# Mutations in a minibinder directed at succinate dehydrogenase assembly factor 2

A tryptophan on a helix, with lysine and arginine neighbours, distinguished the site examined on succinate dehydrogenase assembly factor 2 from Fastidiosibacteraceae. The binder was a helical miniprotein of 89 residues. All structures and outcomes here were computed, and none was measured.

Target sequence: MQSDSDDTLKRIRWAARRGMLELDLVLSAYVENCYLQASDVEKQQFNRLLTCEDQDLFGWFIQSKPVDKVHNDIVKKVLQAKKDAAAKQVKSKCSSTVNKGGECD

Starting binder: PTRALERFLKELGLSEEQRKAFLKQMREYVADVGYGRFDKESFIIIANNNSEFRRLARKKYGKKALEVVKEYLDNNPEVLEDAKAYAAQ

Co-folded model of the target and the binder:
Amino acid sequence: MQSDSDDTLKRIRWAARRGMLELDLVLSAYVENCYLQASDVEKQQFNRLLTCEDQDLFGWFIQSKPVDKVHNDIVKKVLQAKKDAAAKQVKSKCSSTVNKGGECD
Amino acid sequence: PTRALERFLKELGLSEEQRKAFLKQMREYVADVGYGRFDKESFIIIANNNSEFRRLARKKYGKKALEVVKEYLDNNPEVLEDAKAYAAQ
């Protein structure tokens, strides 16, 4: 049912809040775009990732530090979600803001 | 109505104002997420959202502080029951 999925999303949004802007943006991209469609195993991997310390998460996602082996798969998926969200923003800008008045370059 | 919960927060080191802020966050969580989903994991989510709780829990329990808190809630069920009762207000 849609209300149970909505409540689940609200819970994970709360769980993903770290109070660090760059980290919150990365985690929220996954939460908003991937979490509900993820398998139960992947959801569990993400839930487990969220138990890590903020400095570890910041190191992996923002400072590109080597990722602990146990979290490698889920970190890759979260980074891909951020990349996909950014690519969608760029394509939307190109589609809606491309000026056709003079020349197509 | 929150005796066991208040004692736990006091023992962790939260001041009176910090305890009030924690309780306020519990009600904000319920207002957003809904009371029917309030369980031990809800408590842990709120605890992790509260920077003073996180800091004090880390200081007292070390790197696995939230796991220790989870075990504490299992061993002291009256704390979670107080939290549920408060959140329902």

In the starting model, binder Glu28, Tyr29, Ile45 and Asn49 surrounded that tryptophan, Trp14, and binder Asp32 hydrogen-bonded to it. Target Arg11 formed a salt bridge with binder Asp39 and a hydrogen bond with binder Ser42. Binder Arg54 and Arg58 paired with target Asp54 and Glu53, respectively.

Every mutation was in the binder. Each mutant was built from and compared with the baseline, the best design at that point, and only improvements were carried forward.

## p.Asp32Tyr/p.Val33Lys/p.Lys63Asp

Applied to the starting binder, p.Asp32Tyr/p.Val33Lys/p.Lys63Asp yielded looser predicted binding. Asp32 had hydrogen-bonded with target Lys10 and Trp14, Val33 had rested against target Lys10 and Arg11, and Lys63 had grazed target Glu53. The mutant could not be placed reliably. Lost hydrogen bonds or a lysine facing positive charges may have been responsible.

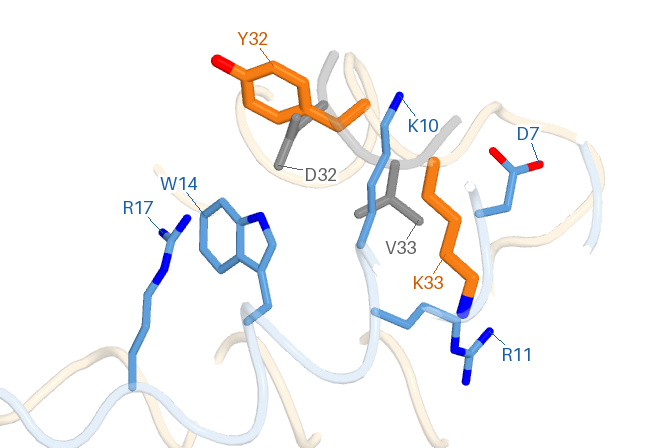
p.Asp32Tyr/p.Val33Lys overlaid on the earlier pose, with old side chains gray, new ones orange and target residues, including Lys10, Arg11 and Trp14, blue. Here and below, any dashes link polar atoms that lie close in one sampled model; the text goes by what most predictions agree on, which may be fewer bonds.

## p.Asp32Gln/p.Ile45Trp/p.Asn49Asp

Against the baseline, p.Asp32Gln/p.Ile45Trp/p.Asn49Asp was predicted to be weaker. All the replaced residues had contacted target Trp14, and Ile45 had also touched target Ala15. No dependable complex emerged, so crowding by the bulky new tryptophan remained only one possible cause.

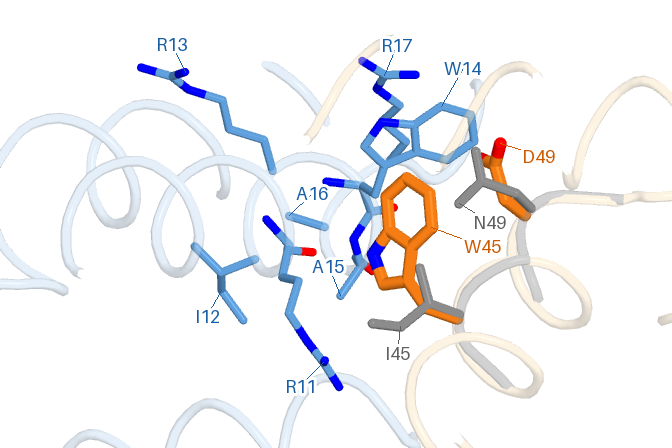
p.Ile45Trp/p.Asn49Asp superimposed on the earlier pose, near target Trp14 and Ala15.

## p.Asn48Gln/p.Asn49Ser/p.Glu71Lys

When p.Asn48Gln/p.Asn49Ser/p.Glu71Lys was introduced, predicted binding improved, and this mutant became the baseline. Ser49 stayed against target Trp14 but gave up the asparagine's hydrogen bond to its backbone. Asn48 had brushed target Arg18 and Leu50, whereas the longer Gln48 lightly reached Ala15, Arg17, Asn47, Leu50 and Thr51. Binder Ile45 gained contact with target Arg11, while position 71 stayed out of the interface. The surfaces may have fitted better, though no single mutation could be credited.

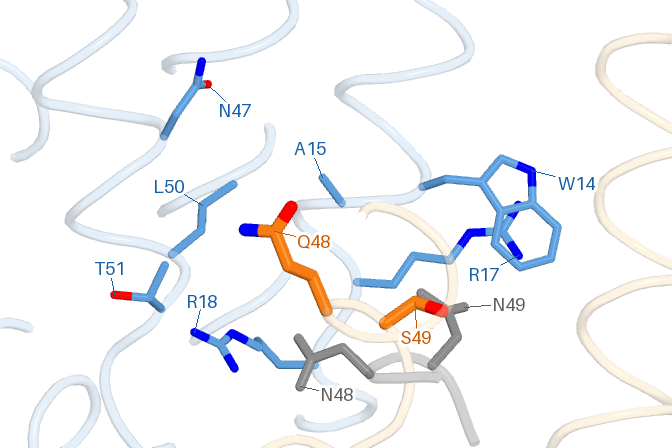
p.Asn48Gln/p.Asn49Ser with target Trp14, Ala15, Leu50 and Thr51.

## p.Val33Asp/p.Arg37Glu/p.Ser49Val

Applying p.Val33Asp/p.Arg37Glu/p.Ser49Val gave a far looser binder in the prediction. Val33 had leaned on target Lys10 and Ser49 on target Trp14, while Arg37 had skimmed target Arg11. The new arrangement was uncertain. Adding acids near basic residues evidently did not suffice, perhaps because nonpolar packing was lost or branched Val49 fitted poorly.

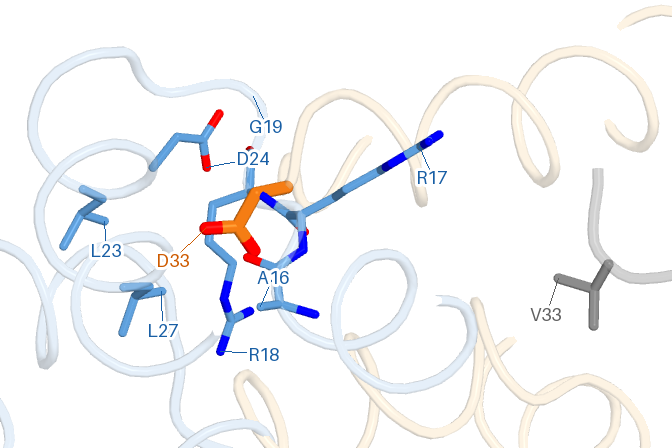
p.Val33Asp laid onto the earlier pose, with target Arg17, Arg18 and Asp24.

## p.Glu28Gln

Compared with the baseline, p.Glu28Gln was computed to be weaker. Both side chains lay against target Trp14, so the contacts did not explain the loss. Removing a negative charge near a basic surface might have mattered in this particular background.

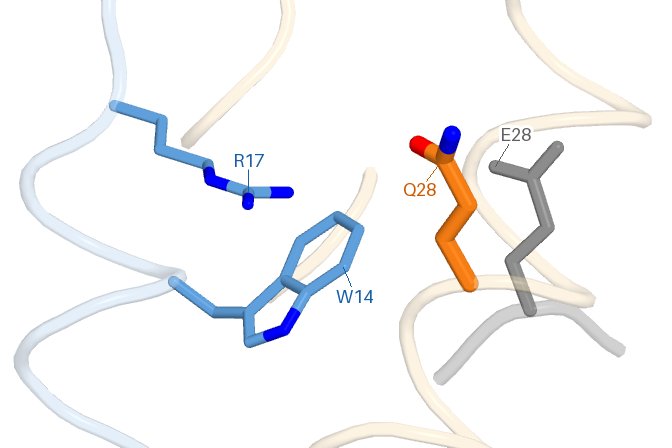
p.Glu28Gln beside target Trp14 and Arg17.

## p.Ser42Asp

With p.Ser42Asp introduced, modelled binding improved, and the mutation was kept. The serine's hydrogen bond to target Arg11 became a salt bridge, and binder Gln25 came to rest against target Trp14. This gain belonged to an isolated mutation, probably because a carboxylate offers arginine an opposite charge as well as hydrogen-bond acceptors.

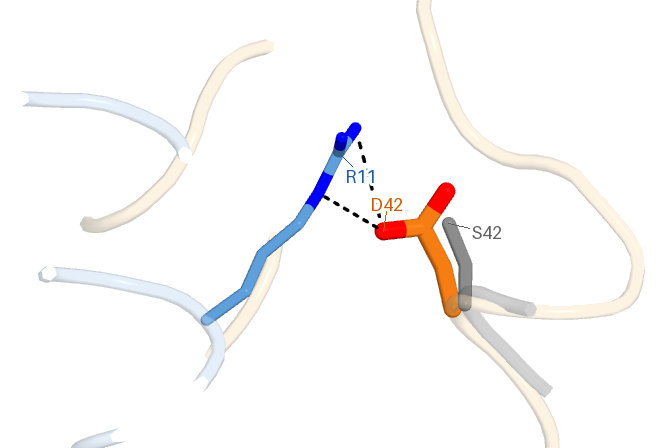
p.Ser42Asp beside target Arg11.

## p.Tyr29Gln/p.Arg54Glu

In this binder, p.Tyr29Gln/p.Arg54Glu produced much looser predicted binding. Tyr29 had packed against target Trp14, and Arg54 had bridged to target Asp54 while lying along target Arg18 despite their like charges. The mutant had no trustworthy placement. Losing the aromatic ring and setting an acid opposite target Asp54 were both plausible costs.

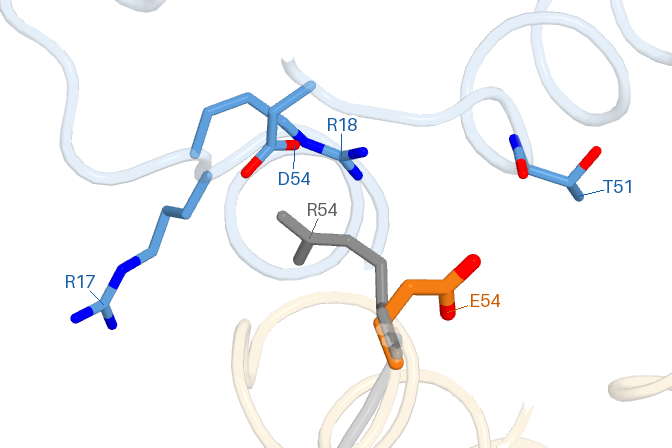
p.Arg54Glu overlaid on the earlier pose, near target Arg18 and Asp54.

## p.Tyr29Phe/p.Asp32Val/p.Arg54Lys

Relative to the baseline, p.Tyr29Phe/p.Asp32Val/p.Arg54Lys was predicted to be far weaker. Phenylalanine preserved the ring that had met target Trp14, and lysine the charge that had met target Asp54, yet the binding geometry was unresolved. Valine could not supply the aspartate's side-chain hydrogen bond to Trp14, although the conservative changes may also have contributed.

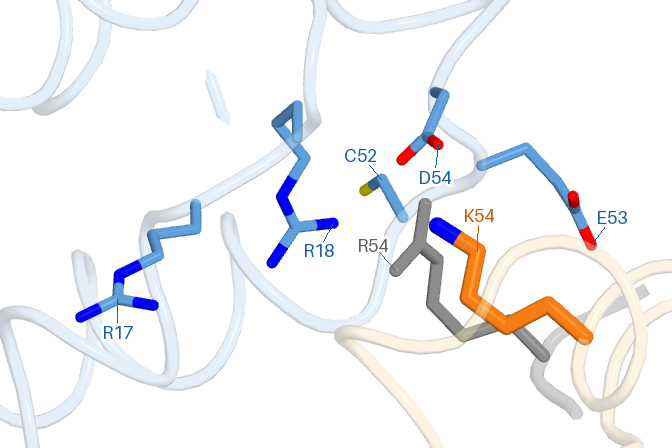
p.Arg54Lys with target Arg18, Glu53 and Asp54.

## p.Tyr29Ile

When p.Tyr29Ile was introduced alone, predicted binding weakened sharply. The tyrosine had flanked target Trp14, and without it no reliable complex was obtained. A shorter, branched side chain probably could not reproduce the broad surface that an aromatic ring presents to tryptophan.

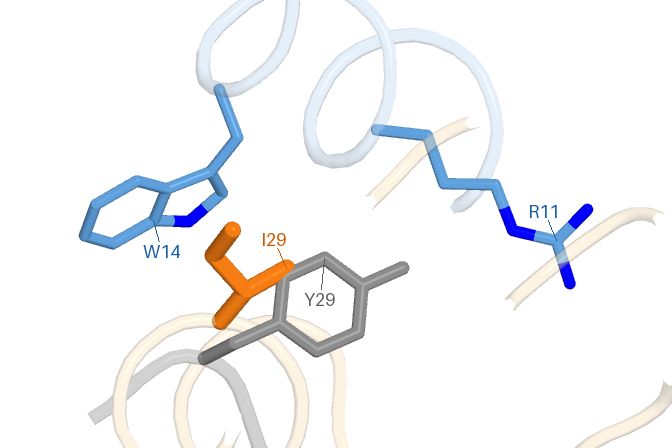
p.Tyr29Ile beside target Arg11 and Trp14.

## p.Arg37Lys/p.Asp42Ser/p.Ser49Asn

Applied to the baseline, p.Arg37Lys/p.Asp42Ser/p.Ser49Asn yielded a far looser modelled binder. Lys37, like the arginine, only grazed target Arg11, and Ser42 reduced its position's salt bridge to a hydrogen bond. Packing of binder Gln25 with target Trp14, and of binder Arg54 with target Arg18, disappeared. Asn49 regained its bond to the Trp14 backbone, and binder Tyr29 and Asp39 picked up polar contacts to Arg11, but these apparently did not compensate.

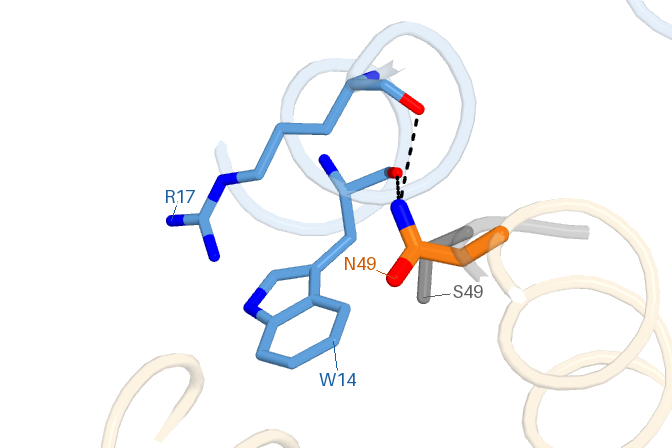
p.Ser49Asn near target Trp14 and Arg17.

## p.Asp32Leu/p.Gln48Glu/p.Arg54Met

Against the baseline, p.Asp32Leu/p.Gln48Glu/p.Arg54Met was computed to be much weaker. Leucine and methionine lacked the polar groups that had engaged target Trp14 and Asp54, and Glu48 put a charge where glutamine had brushed target Leu50 and nearby residues. Any of these could have hurt, and the mutant's contacts could not be assigned.

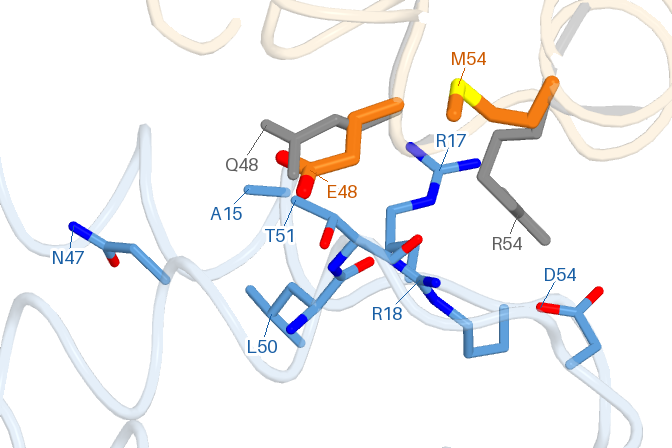
p.Gln48Glu/p.Arg54Met superimposed on the earlier pose, with target Arg18, Leu50 and Asp54.

## p.Gly36Asp/p.Tyr86Trp

On introduction of p.Gly36Asp/p.Tyr86Trp, predicted binding improved, and both mutations were carried forward. Neither loop position 36 nor position 86 in helix 6 touched the target consistently, before or after. The contacts left the gain unexplained, although an effect on loop shape or overall charge was conceivable.

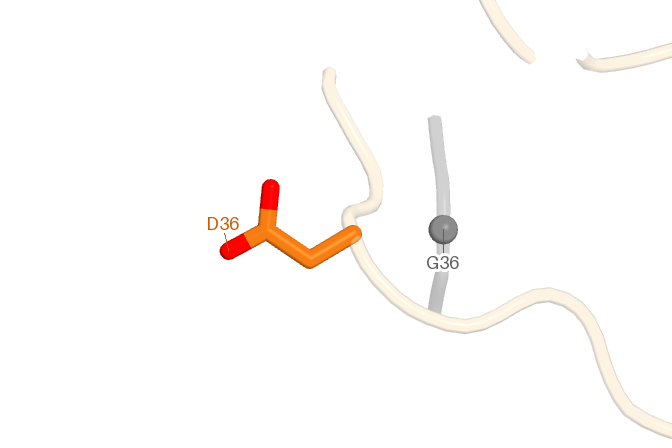
p.Gly36Asp, with no target residue close enough to draw.

## p.Asp32Tyr/p.Asp42Tyr/p.Arg54Leu

Applying p.Asp32Tyr/p.Asp42Tyr/p.Arg54Leu gave far looser computed binding. It removed the charged side chains that had bonded to target Trp14, Arg11 and Asp54, respectively. In this baseline, binder Arg54 had also hydrogen-bonded to the backbone of target Arg18. No convincing orientation was found, consistent with losing polar anchors across the site.

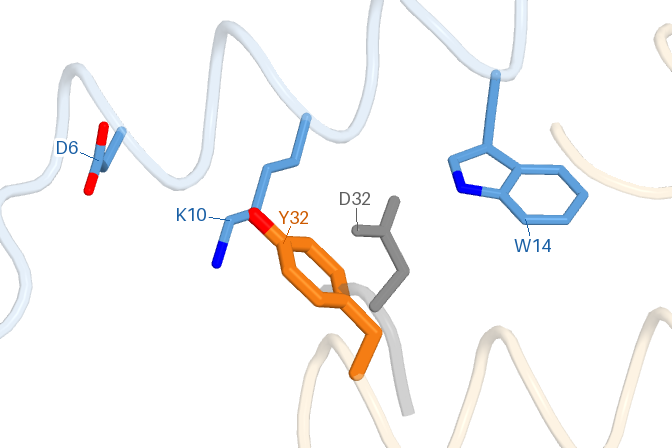
p.Asp32Tyr laid onto the earlier pose, near target Lys10 and Trp14.

## p.Val33Ala/p.Asp42Ala/p.Gln48Leu

Compared with the baseline, p.Val33Ala/p.Asp42Ala/p.Gln48Leu was predicted to be far weaker. Val33 and Asp42 had held target Arg11 by packing and charge, and Gln48 by then hydrogen-bonded to the backbone of target Leu50. The mutant's position was uncertain, but the alanines probably left Arg11 less supported, and leucine had no amide to offer Leu50.

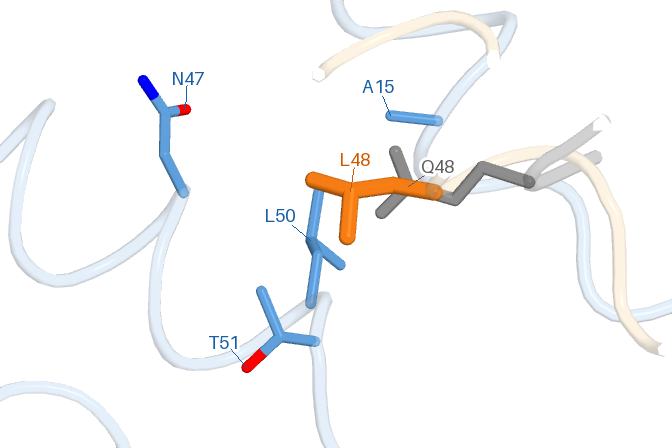
p.Gln48Leu with target Ala15, Asn47, Leu50 and Thr51.

## p.Pro1Ser/p.Glu28Gln/p.Tyr35Pro

When p.Pro1Ser/p.Glu28Gln/p.Tyr35Pro was introduced, modelled binding improved, establishing a new baseline. Gln28 remained against target Trp14, Pro35 lost the tyrosine's contact with target Arg11, and position 1 made no lasting contact. None of this explained the gain. Because p.Glu28Gln alone had been unfavorable earlier, its companions or the changed background probably mattered, perhaps through proline stiffening the loop.

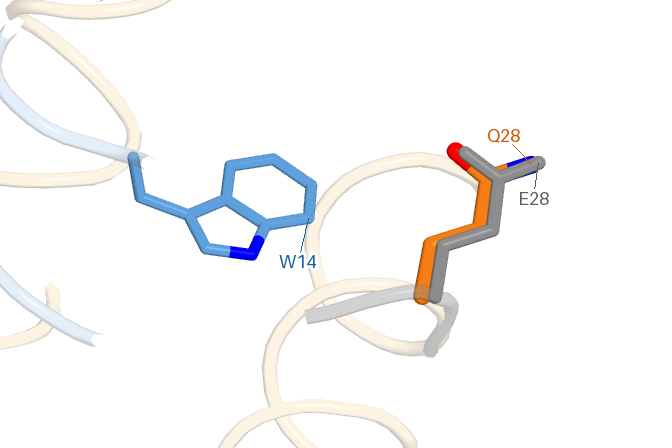
p.Glu28Gln beside target Trp14.

## p.Gln25Asn/p.Val68Lys/p.Lys70Glu

In this binder, p.Gln25Asn/p.Val68Lys/p.Lys70Glu yielded predicted binding about equal to the baseline's and was not retained. The shorter Asn25 scarcely reached target Trp14, while binder Asp32 gained packing against it, possibly offsetting the loss. Positions 68 and 70 stayed outside the interface.

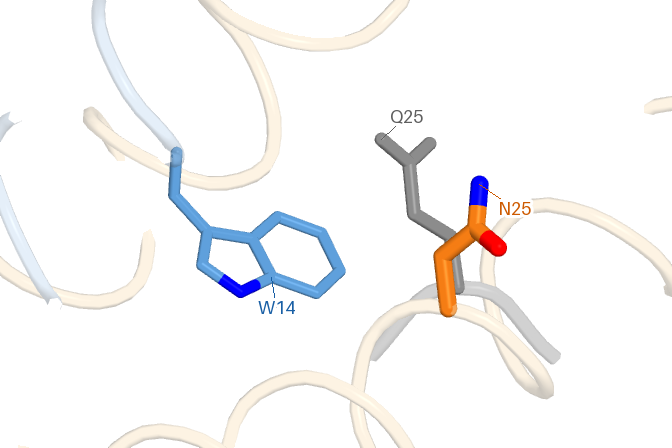
p.Gln25Asn near target Trp14.

## p.Ala21Ser/p.Leu56Ala

Relative to the baseline, p.Ala21Ser/p.Leu56Ala was computed to be roughly equivalent. Neither position engaged the target steadily in either form. Binder Gln48 shifted its hydrogen bond from the backbone of target Leu50 to that of Ala15, suggesting that either partner could serve.

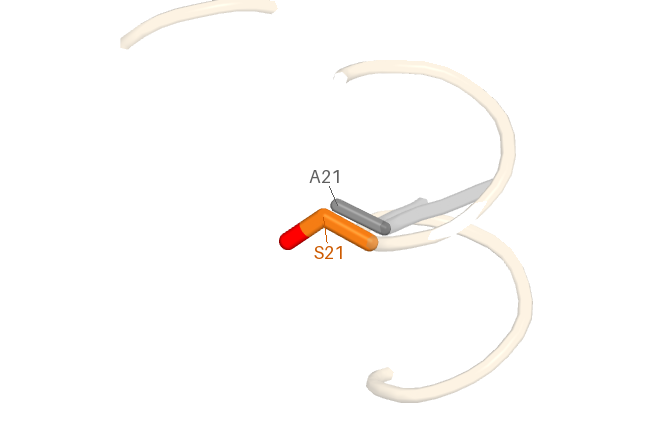
p.Ala21Ser, with no target residue within drawing range.

## p.Glu81Arg

With p.Glu81Arg introduced, predicted binding stayed about the same. Neither side chain at this helix 6 position made persistent contact with the target, which was probably why a full charge reversal was tolerated.

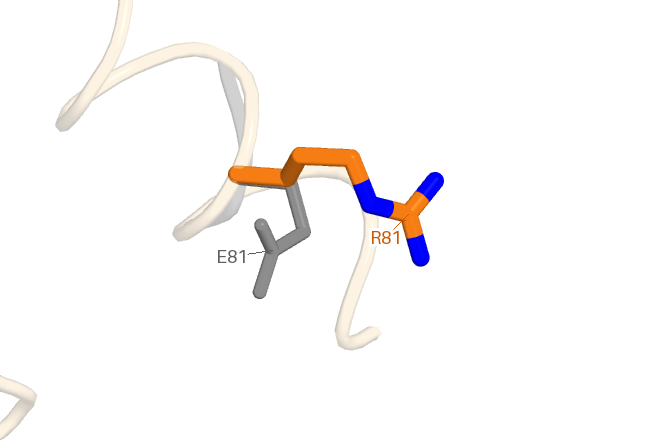
p.Glu81Arg, with no target residue near enough to show.

## p.Ser51Asp/p.Arg54Lys

Applied to the baseline, p.Ser51Asp/p.Arg54Lys produced a far looser predicted binder. Lys54 kept the salt bridge to target Asp54 but lost the arginine's hydrogen bonds to the backbone of target Arg17 and Arg18, along with its packing against Arg18. Ser51 had skimmed Arg18, whereas Asp51 sat near the like-charged target Asp54. Repulsion, loss of the arginine's guanidinium group, or both apparently outweighed a new backbone hydrogen bond between binder Arg37 and target Arg11.

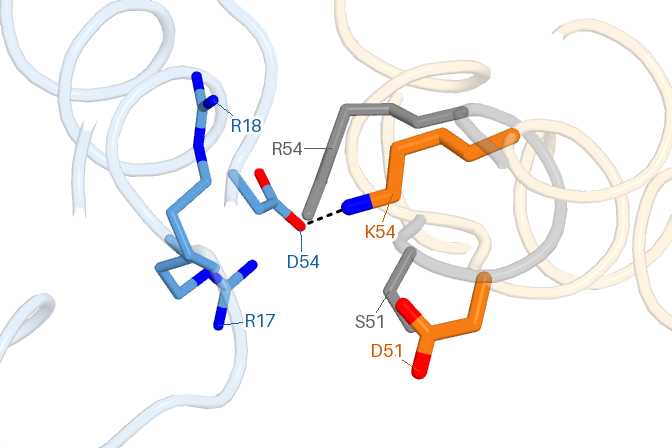
p.Ser51Asp/p.Arg54Lys with target Arg17, Arg18 and Asp54.

## The final design and the target's preferences

The best design was the baseline established by p.Pro1Ser/p.Glu28Gln/p.Tyr35Pro, which also carried p.Asn48Gln/p.Asn49Ser/p.Glu71Lys, p.Ser42Asp and p.Gly36Asp/p.Tyr86Trp. It was predicted to bind far better than the starting binder, with a confidently modelled interface.

Final binder: STRALERFLKELGLSEEQRKAFLKQMRQYVADVGPDRFDKEDFIIIAQSNSEFRRLARKKYGKKALEVVKKYLDNNPEVLEDAKAWAAQ

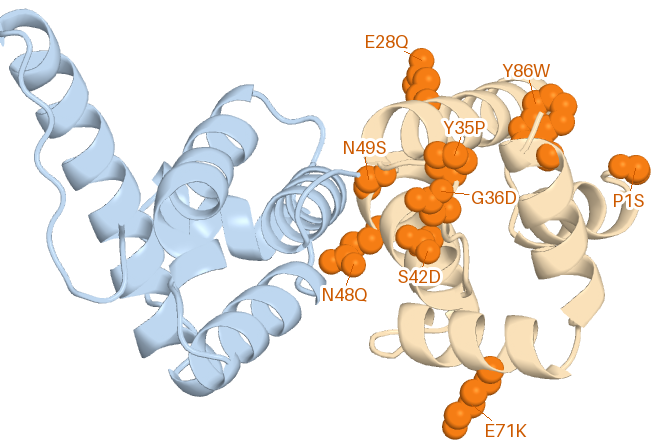
The whole final complex, with the target pale blue, the binder pale orange and side chains that differ from the start as orange spheres.

Around target Trp14, the predictions favored a close-fitting set of binder residues: aromatic Tyr29, hydrogen-bonding Asp32, aliphatic Ile45 and small Ser49, joined by Gln25 and Gln28. Toward target Lys10 and Arg11, they favored nonpolar Val33 for packing and acidic Asp42 for a salt bridge with the arginine. Elsewhere on the binder, the Gln48 amide reached the target backbone, and Arg54 combined backbone hydrogen bonds with a salt bridge to target Asp54. Binder Arg58 paired with target Glu53 but was never varied.

The preferences for binder Tyr29 and Asp42 rested on isolated mutations, whereas most others were inferred from combinations. Every mutant that replaced binder Arg54, even with lysine, fared far worse, although each carried other changes. The predictions argued against removing the ring at binder position 29, replacing the aspartates at 32 and 42 or the arginine at 54, and, more tentatively, adding charge at 33, bulk at 45 or an acid beside target Asp54.